Substitutions in a nanobody against a putative bacterial RNA-binding protein

The target, a putative RNA-binding protein from bacteria: MTQRKPLSPTQRKHLKGLAHALKPMVMVGKEGVTESVVTAADEVLATQELIKVRFQEFKEQRNELSEELAERANAHLVGIIGHMATLYRPHANPDKRKIRLPKA

The starting nanobody, numbered sequentially rather than by an antibody scheme: QVQLVESGGGLVQSGDSLRLSCTASGRLSDFVAVGWYRQAPGKRRELVADIFSNGDTYYADSVKGRFTISRDNTKDTVYLQMNSLKPEDTAVYYCNARESGTLDPYWGKGTQVTVSS

In silico complex, binder last:
């Protein structure tokens, strides 16, 4: 599988638009980005492609942990707002993709 | 099970305007995004415009300044005002809506827009 391409600014904005009303599907608690958190993120990304992750703590570490989670789940980090990180991973088969991004 | 019905397509000349409508059989407020895709013969379906539940909009570069998306939640309808139409805008236009929370897509059957020179 090839290295994932960066999201363009246009694509990122569109994903943020889709994400604004999402509720978190993954919670990161006191233990941080554990294997069980990564597994949970991987499972929901496989079906939803775009998810929010809520951090219970980690105010100053949130950016770093969000980047770690995105990397371990082979996902894009779309953005971080407050206690929420937004992750995106398109289905590998373009015909099965739920989200059709705008052109780059 | 929400149905989306497009209307307003037709044959027009270059420079003309058309307004497309997409009416949902359910509540439009159940969707985080409603918008328009188009597919010209031999090409992939492409995103034209979206309107999000928070009021933000997106437009493809090829239609910016010419097309305007808007919605009326009281009629459960989304509109695409298409001004300064070009032959390149010729396509079947599909309404698409995404459920809040799940982002599950719903598609209309499409309406043909043909712009002659």
């Amino acid at each position: 599988m090839t290295q994932r391409k960066p999201l363009s600014p246009t694509q990122r904005k569109h994903l943020k638009g889709l994400a604004h009303a999402l509720k978190p599907m993954v919670m990161v608690g006191k233990e941080g980005v554990t294997e069980s958190v990564v597994t949970a993120a991987d499972e929901v990304l496989a079906t939803q492609e775009l998810i929010k992750v809520r951090f219970q703590e980690f105010k100053e570490q949130r950016n770093e942990l969000s980047e770690e989670l995105a990397e371990r789940a082979n996902a894009h980090l779309v953005g971080i707002i407050g206690h929420m990180a937004t992750l995106y991973r398109p289905h590998a088969n373009p015909d099965k993709r739920k989200i059709r991004l705008p052109k780059a | 099970q929400v149905q989306l019905v497009e209307s307003g397509g037709g044959l027009v000349q270059s420079g003309d305007s058309l307004r497309l409508s997409c009416t949902a059989s359910g509540r439009l407020s159940d969707f985080v995004a409603v918008g328009w895709y188009r597919q010209a013969p031999g090409k992939r379906r492409e995103l034209v415009a979206d309107i999000f539940s928070n009021g933000d909009t997106y437009y493809a570069d090829s239609v910016k300044g010419r097309f305007t998306i808007s919605r009326d939640n009281t009629k459960d309808t989304v509109y695409l005002q298409m001004n300064s139409l070009k032959p390149e805008d010729t396509a079947v236009y599909y309404c698409n809506a995404r459920e809040s929370g799940t982002l599950d897509p719903y598609w209309g059957k499409g309406t043909q827009v043909t712009v002659s020179s």

Every structure and binding effect here was computed, not measured.

Round 1. The CDR2 pair p.Ser53Tyr + p.Tyr58Val was predicted to be damaging. In the starting design, binder Ser53 hydrogen-bonded to target His20, and binder Tyr58 lay against target Thr10, His14 and Pro102. The variant could not be placed reliably on the target. Valine may have been too short to cover that patch, or tyrosine too bulky at 53, but their effects could not be separated.

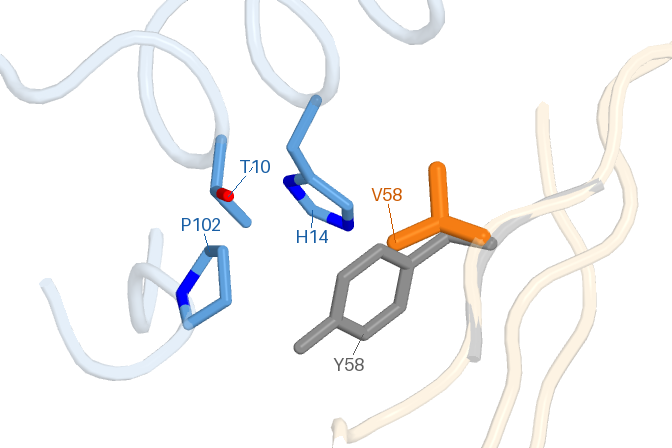
The p.Tyr58Val substitution laid onto the earlier pose, with the old side chain gray, the new one orange and target Thr10, His14 and Pro102 blue. These views use one predicted model apiece and draw its polar contacts as dashes; the description keeps to bonds found in a majority of the models.

Round 2. In CDR3, p.Gly101Ala was predicted to be severely damaging. The glycine had only grazed target Leu22, yet adding a methyl group left no dependable binding mode. So slight a contact did not explain the result, though the loop may have relied on glycine's backbone freedom in this sequence context.

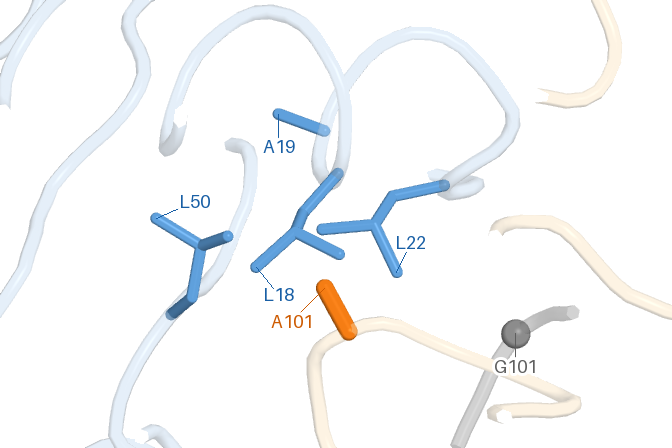
The p.Gly101Ala substitution on the earlier pose, near target Leu18, Ala19, Leu22 and Leu50.

Round 3. Also in CDR3, p.Arg98Tyr was predicted to be highly damaging. Binder Arg98 had donated a hydrogen bond to the backbone of target Lys98, and the variant gave no convincing complex. A rigid ring presumably fitted poorly where the flexible arginine had been.

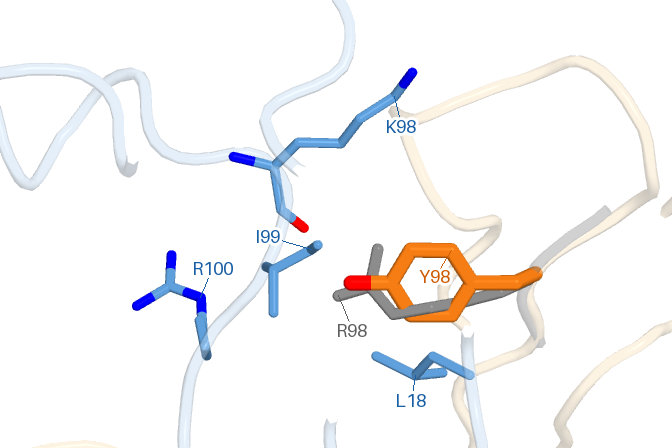
The p.Arg98Tyr substitution on the earlier pose, beside target Leu18, Lys98, Ile99 and Arg100.

Round 4. The combination p.Phe52Gln + p.Leu103Trp came out as very damaging in the prediction. Binder Phe52 in CDR2 had rested on the target helix at His14, Gly17 and Leu18, while binder Leu103 in CDR3 met target Leu22 and Leu50. No trustworthy pose remained. Making one hydrophobic contact polar or overfilling the other could each have been responsible.

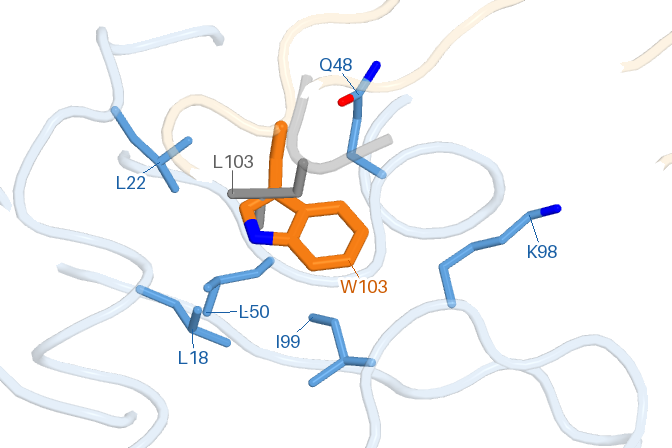
The p.Leu103Trp substitution among target residues including Leu18, Leu22 and Leu50.

Round 5. Together, p.Ser53His + p.Asp104Glu were predicted to be tolerated, about level with the parent sequence, which was retained. The nanobody adopted a different pose in which neither new residue held a steady contact. Binder Ser53's hydrogen bond to target His20 was gone, as was the salt bridge from CDR3 Asp104 to target Lys98. The tie therefore said little about either substitution in the original pose.

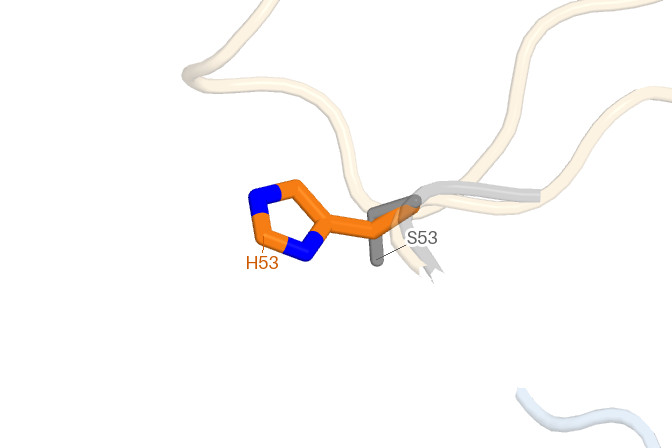
The p.Ser53His substitution, with the old binder laid onto the new pose and no target residue close enough to draw.

Round 6. On its own, p.Phe52Asp was predicted to be severely damaging. The binder lost the ring that had covered target His14, Gly17 and Leu18, and its placement became uncertain. A helix glycine leaves a shallow surface that suits an aromatic ring, whereas a carboxylate would probably be costly to bury there.

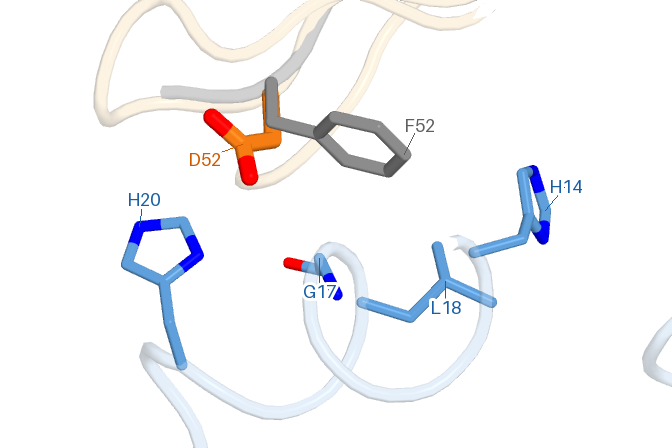
The p.Phe52Asp substitution on the earlier pose, facing target His14, Gly17, Leu18 and His20.

Round 7. The substitution p.Tyr58Met was predicted to be advantageous and entered the parent sequence. Methionine kept the tyrosine's contacts with target Thr10 and His14 but exchanged target Pro102 for Lys13. Elsewhere, binder Leu103 gained contact with target Leu18. The flexible, nonpolar side chain may have followed the helix more closely, including the hydrocarbon stem of that lysine.

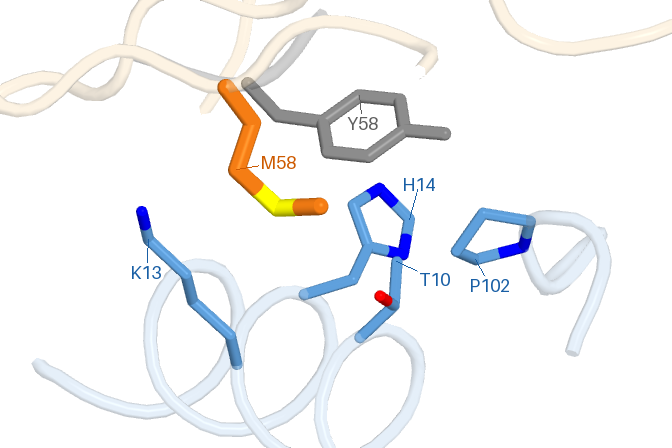
The p.Tyr58Met substitution with target Thr10, Lys13, His14 and Pro102.

Round 8. Against the Met58 parent sequence, p.Gly101Glu was predicted to be strongly damaging. The glycine had again only brushed target Leu22, and the variant had no reliable pose, so contacts offered no explanation. Glutamate adds charge and restricts the backbone, either of which might have disturbed CDR3 as it then stood.

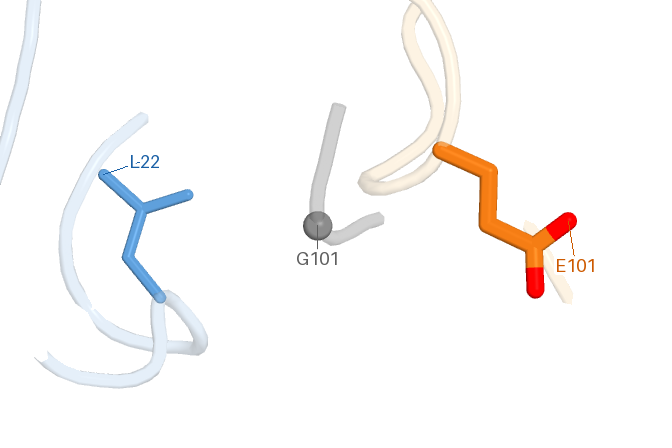
The p.Gly101Glu substitution on the earlier pose, next to target Leu22.

Round 9. For p.Asn54Gln + p.Arg98Ser, the predicted effect was very damaging. Binder Asn54 in CDR2 had leaned on target His20, and binder Arg98 had bonded to the target Lys98 backbone while touching target Ile99. The variant found no well-defined position. Serine was probably too short to replace those contacts, although the longer amide at 54 may have contributed.

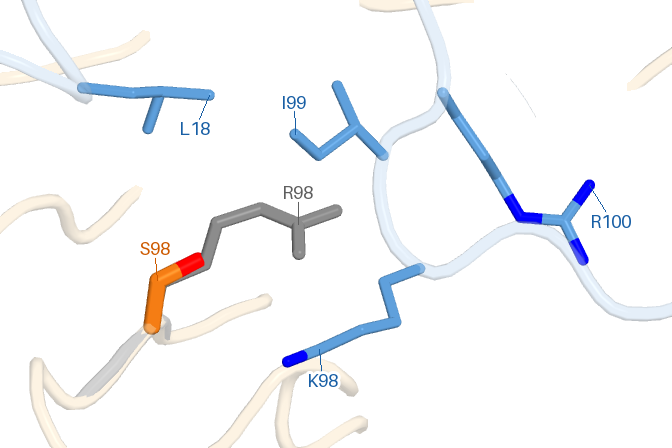
The p.Arg98Ser substitution on the earlier pose, with target Leu18, Lys98, Ile99 and Arg100.

Round 10. Next, p.Gly101Leu was predicted to be highly damaging. Glycine's marginal contact with target Leu22 gave way to a complex too uncertain to interpret. A nearby target leucine was apparently not enough to make this a useful site for a hydrophobic side chain.

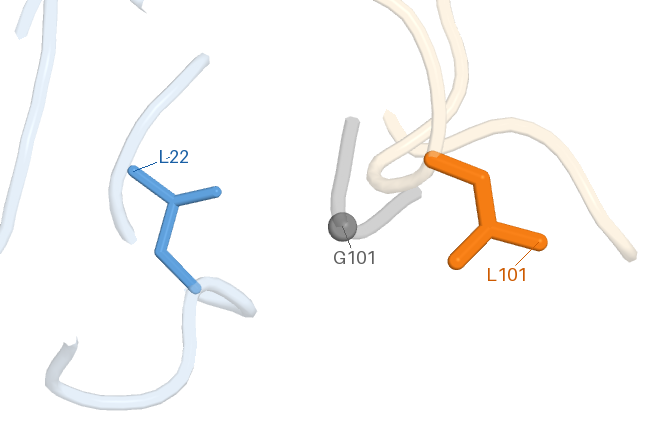
The p.Gly101Leu substitution on the earlier pose, beside target Leu22.

Round 11. Back in CDR2, p.Met58Trp was predicted to be advantageous and was carried forward. Tryptophan kept the contacts with target Lys13 and His14, regained target Pro102, and hydrogen-bonded to both the backbone and side chain of target Thr10. Binder Asp50 also settled against target His14, while binder Leu103 lost target Leu18. The broad indole plausibly helped by spanning surface that tyrosine and methionine had each covered only in part.

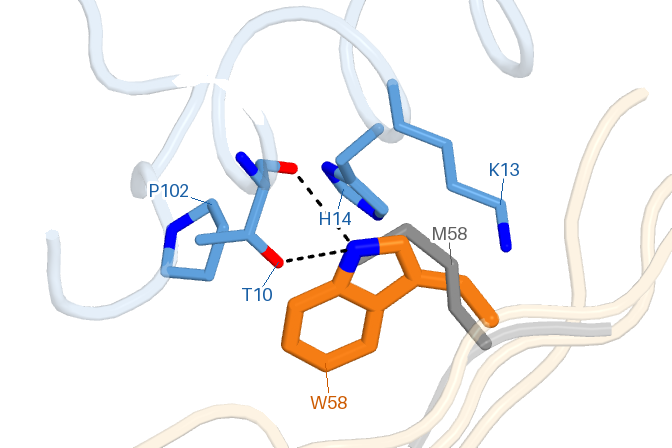
The p.Met58Trp substitution with target Thr10, Lys13, His14 and Pro102.

Round 12. Relative to the Trp58 parent sequence, p.Asp50Arg + p.Ser53Ala was predicted to be severely damaging. These CDR2 residues had hydrogen-bonded to target His14 and His20, respectively, and no credible pose survived their replacement. Putting a long, positive side chain in aspartate's place seemed the likelier cause, but neither substitution was tested alone.

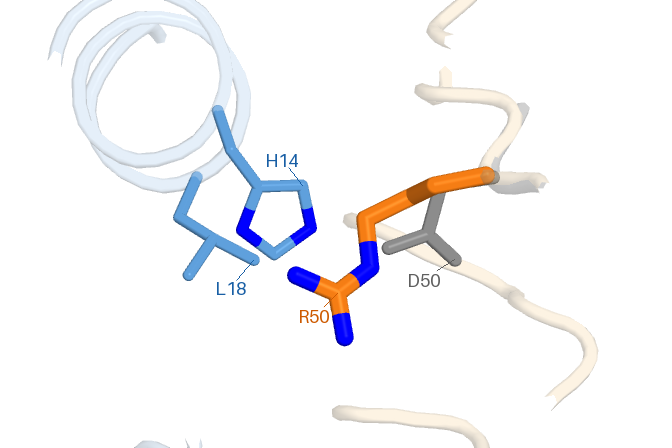
The p.Asp50Arg substitution on the earlier pose, near target His14 and Leu18.

Round 13. The single substitution p.Arg98Leu was predicted to be strongly damaging. Leucine preserved the arginine's contact with target Leu18, but its side chain could not hydrogen-bond to the target Lys98 backbone. The pose shifted, and binder Trp58 lost its bond to the side chain of target Thr10. This suggested that CDR3 had lost a polar anchor with nothing to replace it.

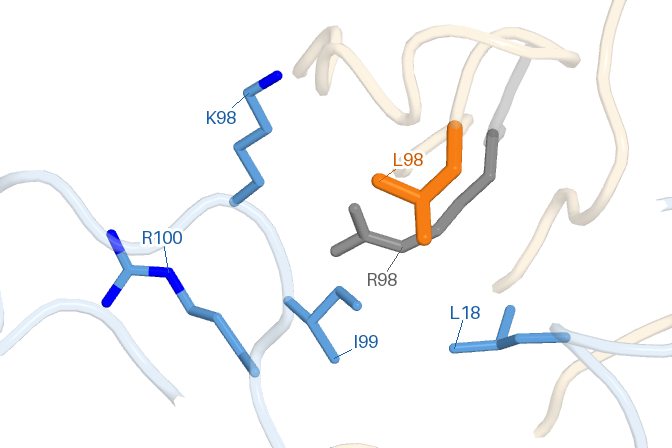
The p.Arg98Leu substitution with target Leu18, Lys98, Ile99 and Arg100.

Round 14. With p.Thr57Tyr + p.Arg98Ile, the effect was predicted to be damaging. Binder position 57 in CDR2 scarcely reached target Lys13 with either side chain. Isoleucine kept contact with target Leu18 but lost the bond to the target Lys98 backbone. Binder Trp58 traded its hydrogen bonds to target Thr10 for simple packing, and binder Asp50 no longer packed against target His14. An unreplaced anchor again fitted the result, though the tyrosine's share was unknown.

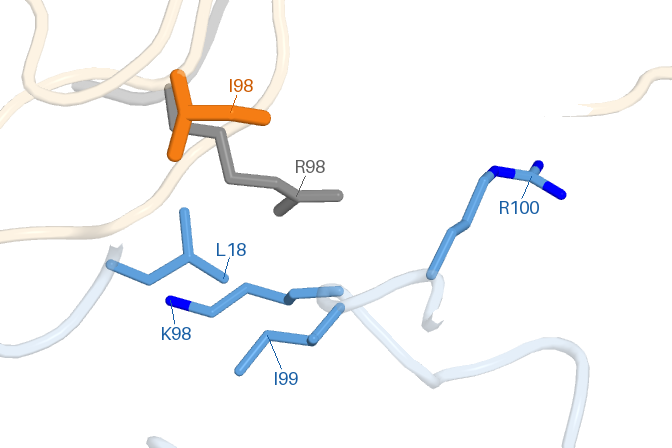
The p.Arg98Ile substitution with target Leu18, Lys98, Ile99 and Arg100.

Round 15. The prediction for p.Phe52Leu was highly damaging. Phenylalanine had sat over target His14, Gly17 and Leu18, whereas the leucine variant could not be positioned with confidence. Hydrophobicity alone appeared insufficient, perhaps because a branched chain cannot reproduce a flat ring face.

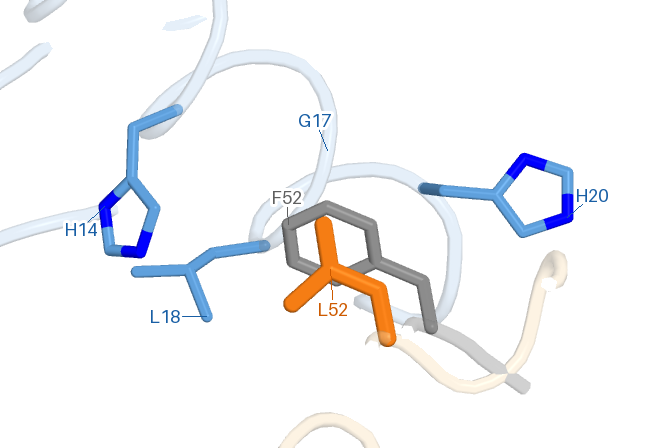
The p.Phe52Leu substitution facing target His14, Gly17, Leu18 and His20.

Round 16. Combined, p.Arg98Leu + p.Gly101Glu were predicted to be advantageous, and both joined the parent sequence. Binder Leu98 kept contact with target Leu18 without the bond to target Lys98. Binder Glu101 formed a backbone hydrogen bond to target Gln48, which glycine had hardly touched. Binder Ser53 lost its bond to target His20, and binder Trp58 packed against target Thr10 instead of bonding to it. Each substitution had been very damaging alone, leucine in this same background and glutamate in the Met58 one. Possibly removing arginine let the loop accommodate glutamate, whose new bond then replaced the lost anchor.

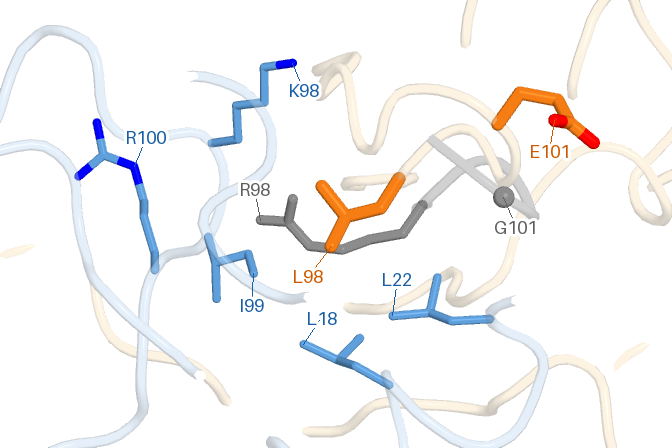
The p.Arg98Leu + p.Gly101Glu pair with target Leu18, Leu22, Lys98, Ile99 and Arg100.

Round 17. In the updated parent sequence, p.Phe52Trp was predicted to be severely damaging. Phenylalanine's fit against target His14, Gly17 and Leu18 gave way to an unresolved binding mode. Given the aspartate and leucine results, this site seemed to select for size as well as aromatic character.

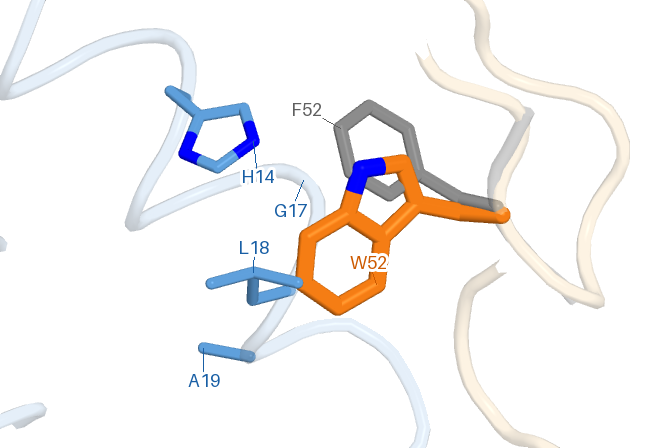
The p.Phe52Trp substitution on the earlier pose, with target His14, Gly17, Leu18 and Ala19.

Round 18. By itself, p.Asp104Glu was predicted to be strongly damaging. The salt bridge to target Lys98 persisted, binder Val32 gained contact with target Leu18, and binder Ser53 and the Asn54 backbone gained hydrogen bonds to target His20. These contacts did not account for the outcome, a reminder that added contacts need not improve predicted binding.

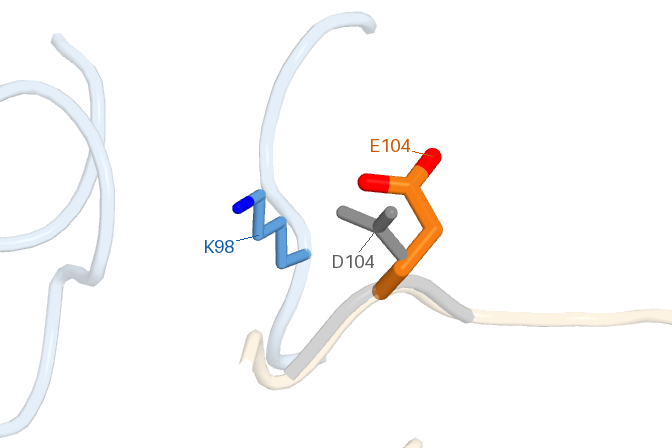
The p.Asp104Glu substitution beside target Lys98.

The best design came from round 16, carried p.Tyr58Trp + p.Arg98Leu + p.Gly101Glu, and was predicted to be far better than the start: QVQLVESGGGLVQSGDSLRLSCTASGRLSDFVAVGWYRQAPGKRRELVADIFSNGDTWYADSVKGRFTISRDNTKDTVYLQMNSLKPEDTAVYYCNALESETLDPYWGKGTQVTVSS

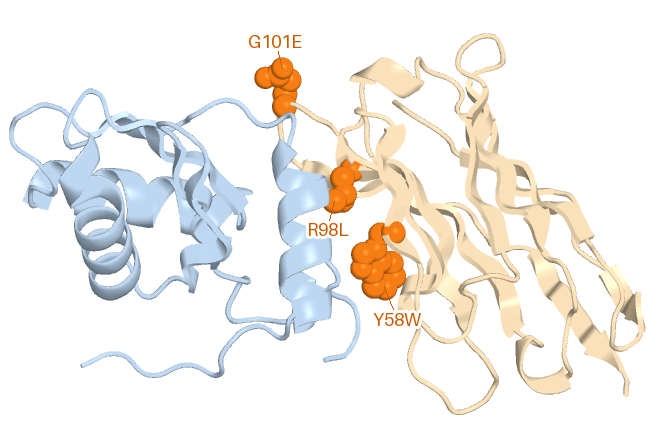
The final complex, with the target pale blue, the binder pale orange and the side chains that differ from the start as orange spheres.

For this target, the predictions favored a binder that covered the helix around target His14 with well-fitted CDR2 side chains. Binder position 52 needed phenylalanine among the residues tried, since aspartate, leucine and tryptophan all fared much worse. Position 58 did best with tryptophan, followed by methionine and then tyrosine. Binder Asp50 and Asn54 supplied short polar partners for target His14 and His20, although neither was varied alone.

In CDR3, the predictions favored Leu98 against target Leu18 together with Glu101, and aspartate rather than glutamate at 104 for the salt bridge to target Lys98. The confidently modelled final interface also placed binder Leu103 on target Leu22 and Leu50, and bonded the binder Thr102 backbone to target Lys98. Framework residues, never varied, added Leu47 against target His14 and Pro102, and Tyr37 and Trp107 against target Arg100. The changes to avoid in the binder, according to these predictions, were reshaping Phe52, lengthening Asp104 alone, and replacing either Arg98 or Gly101 without the matching substitution at the other.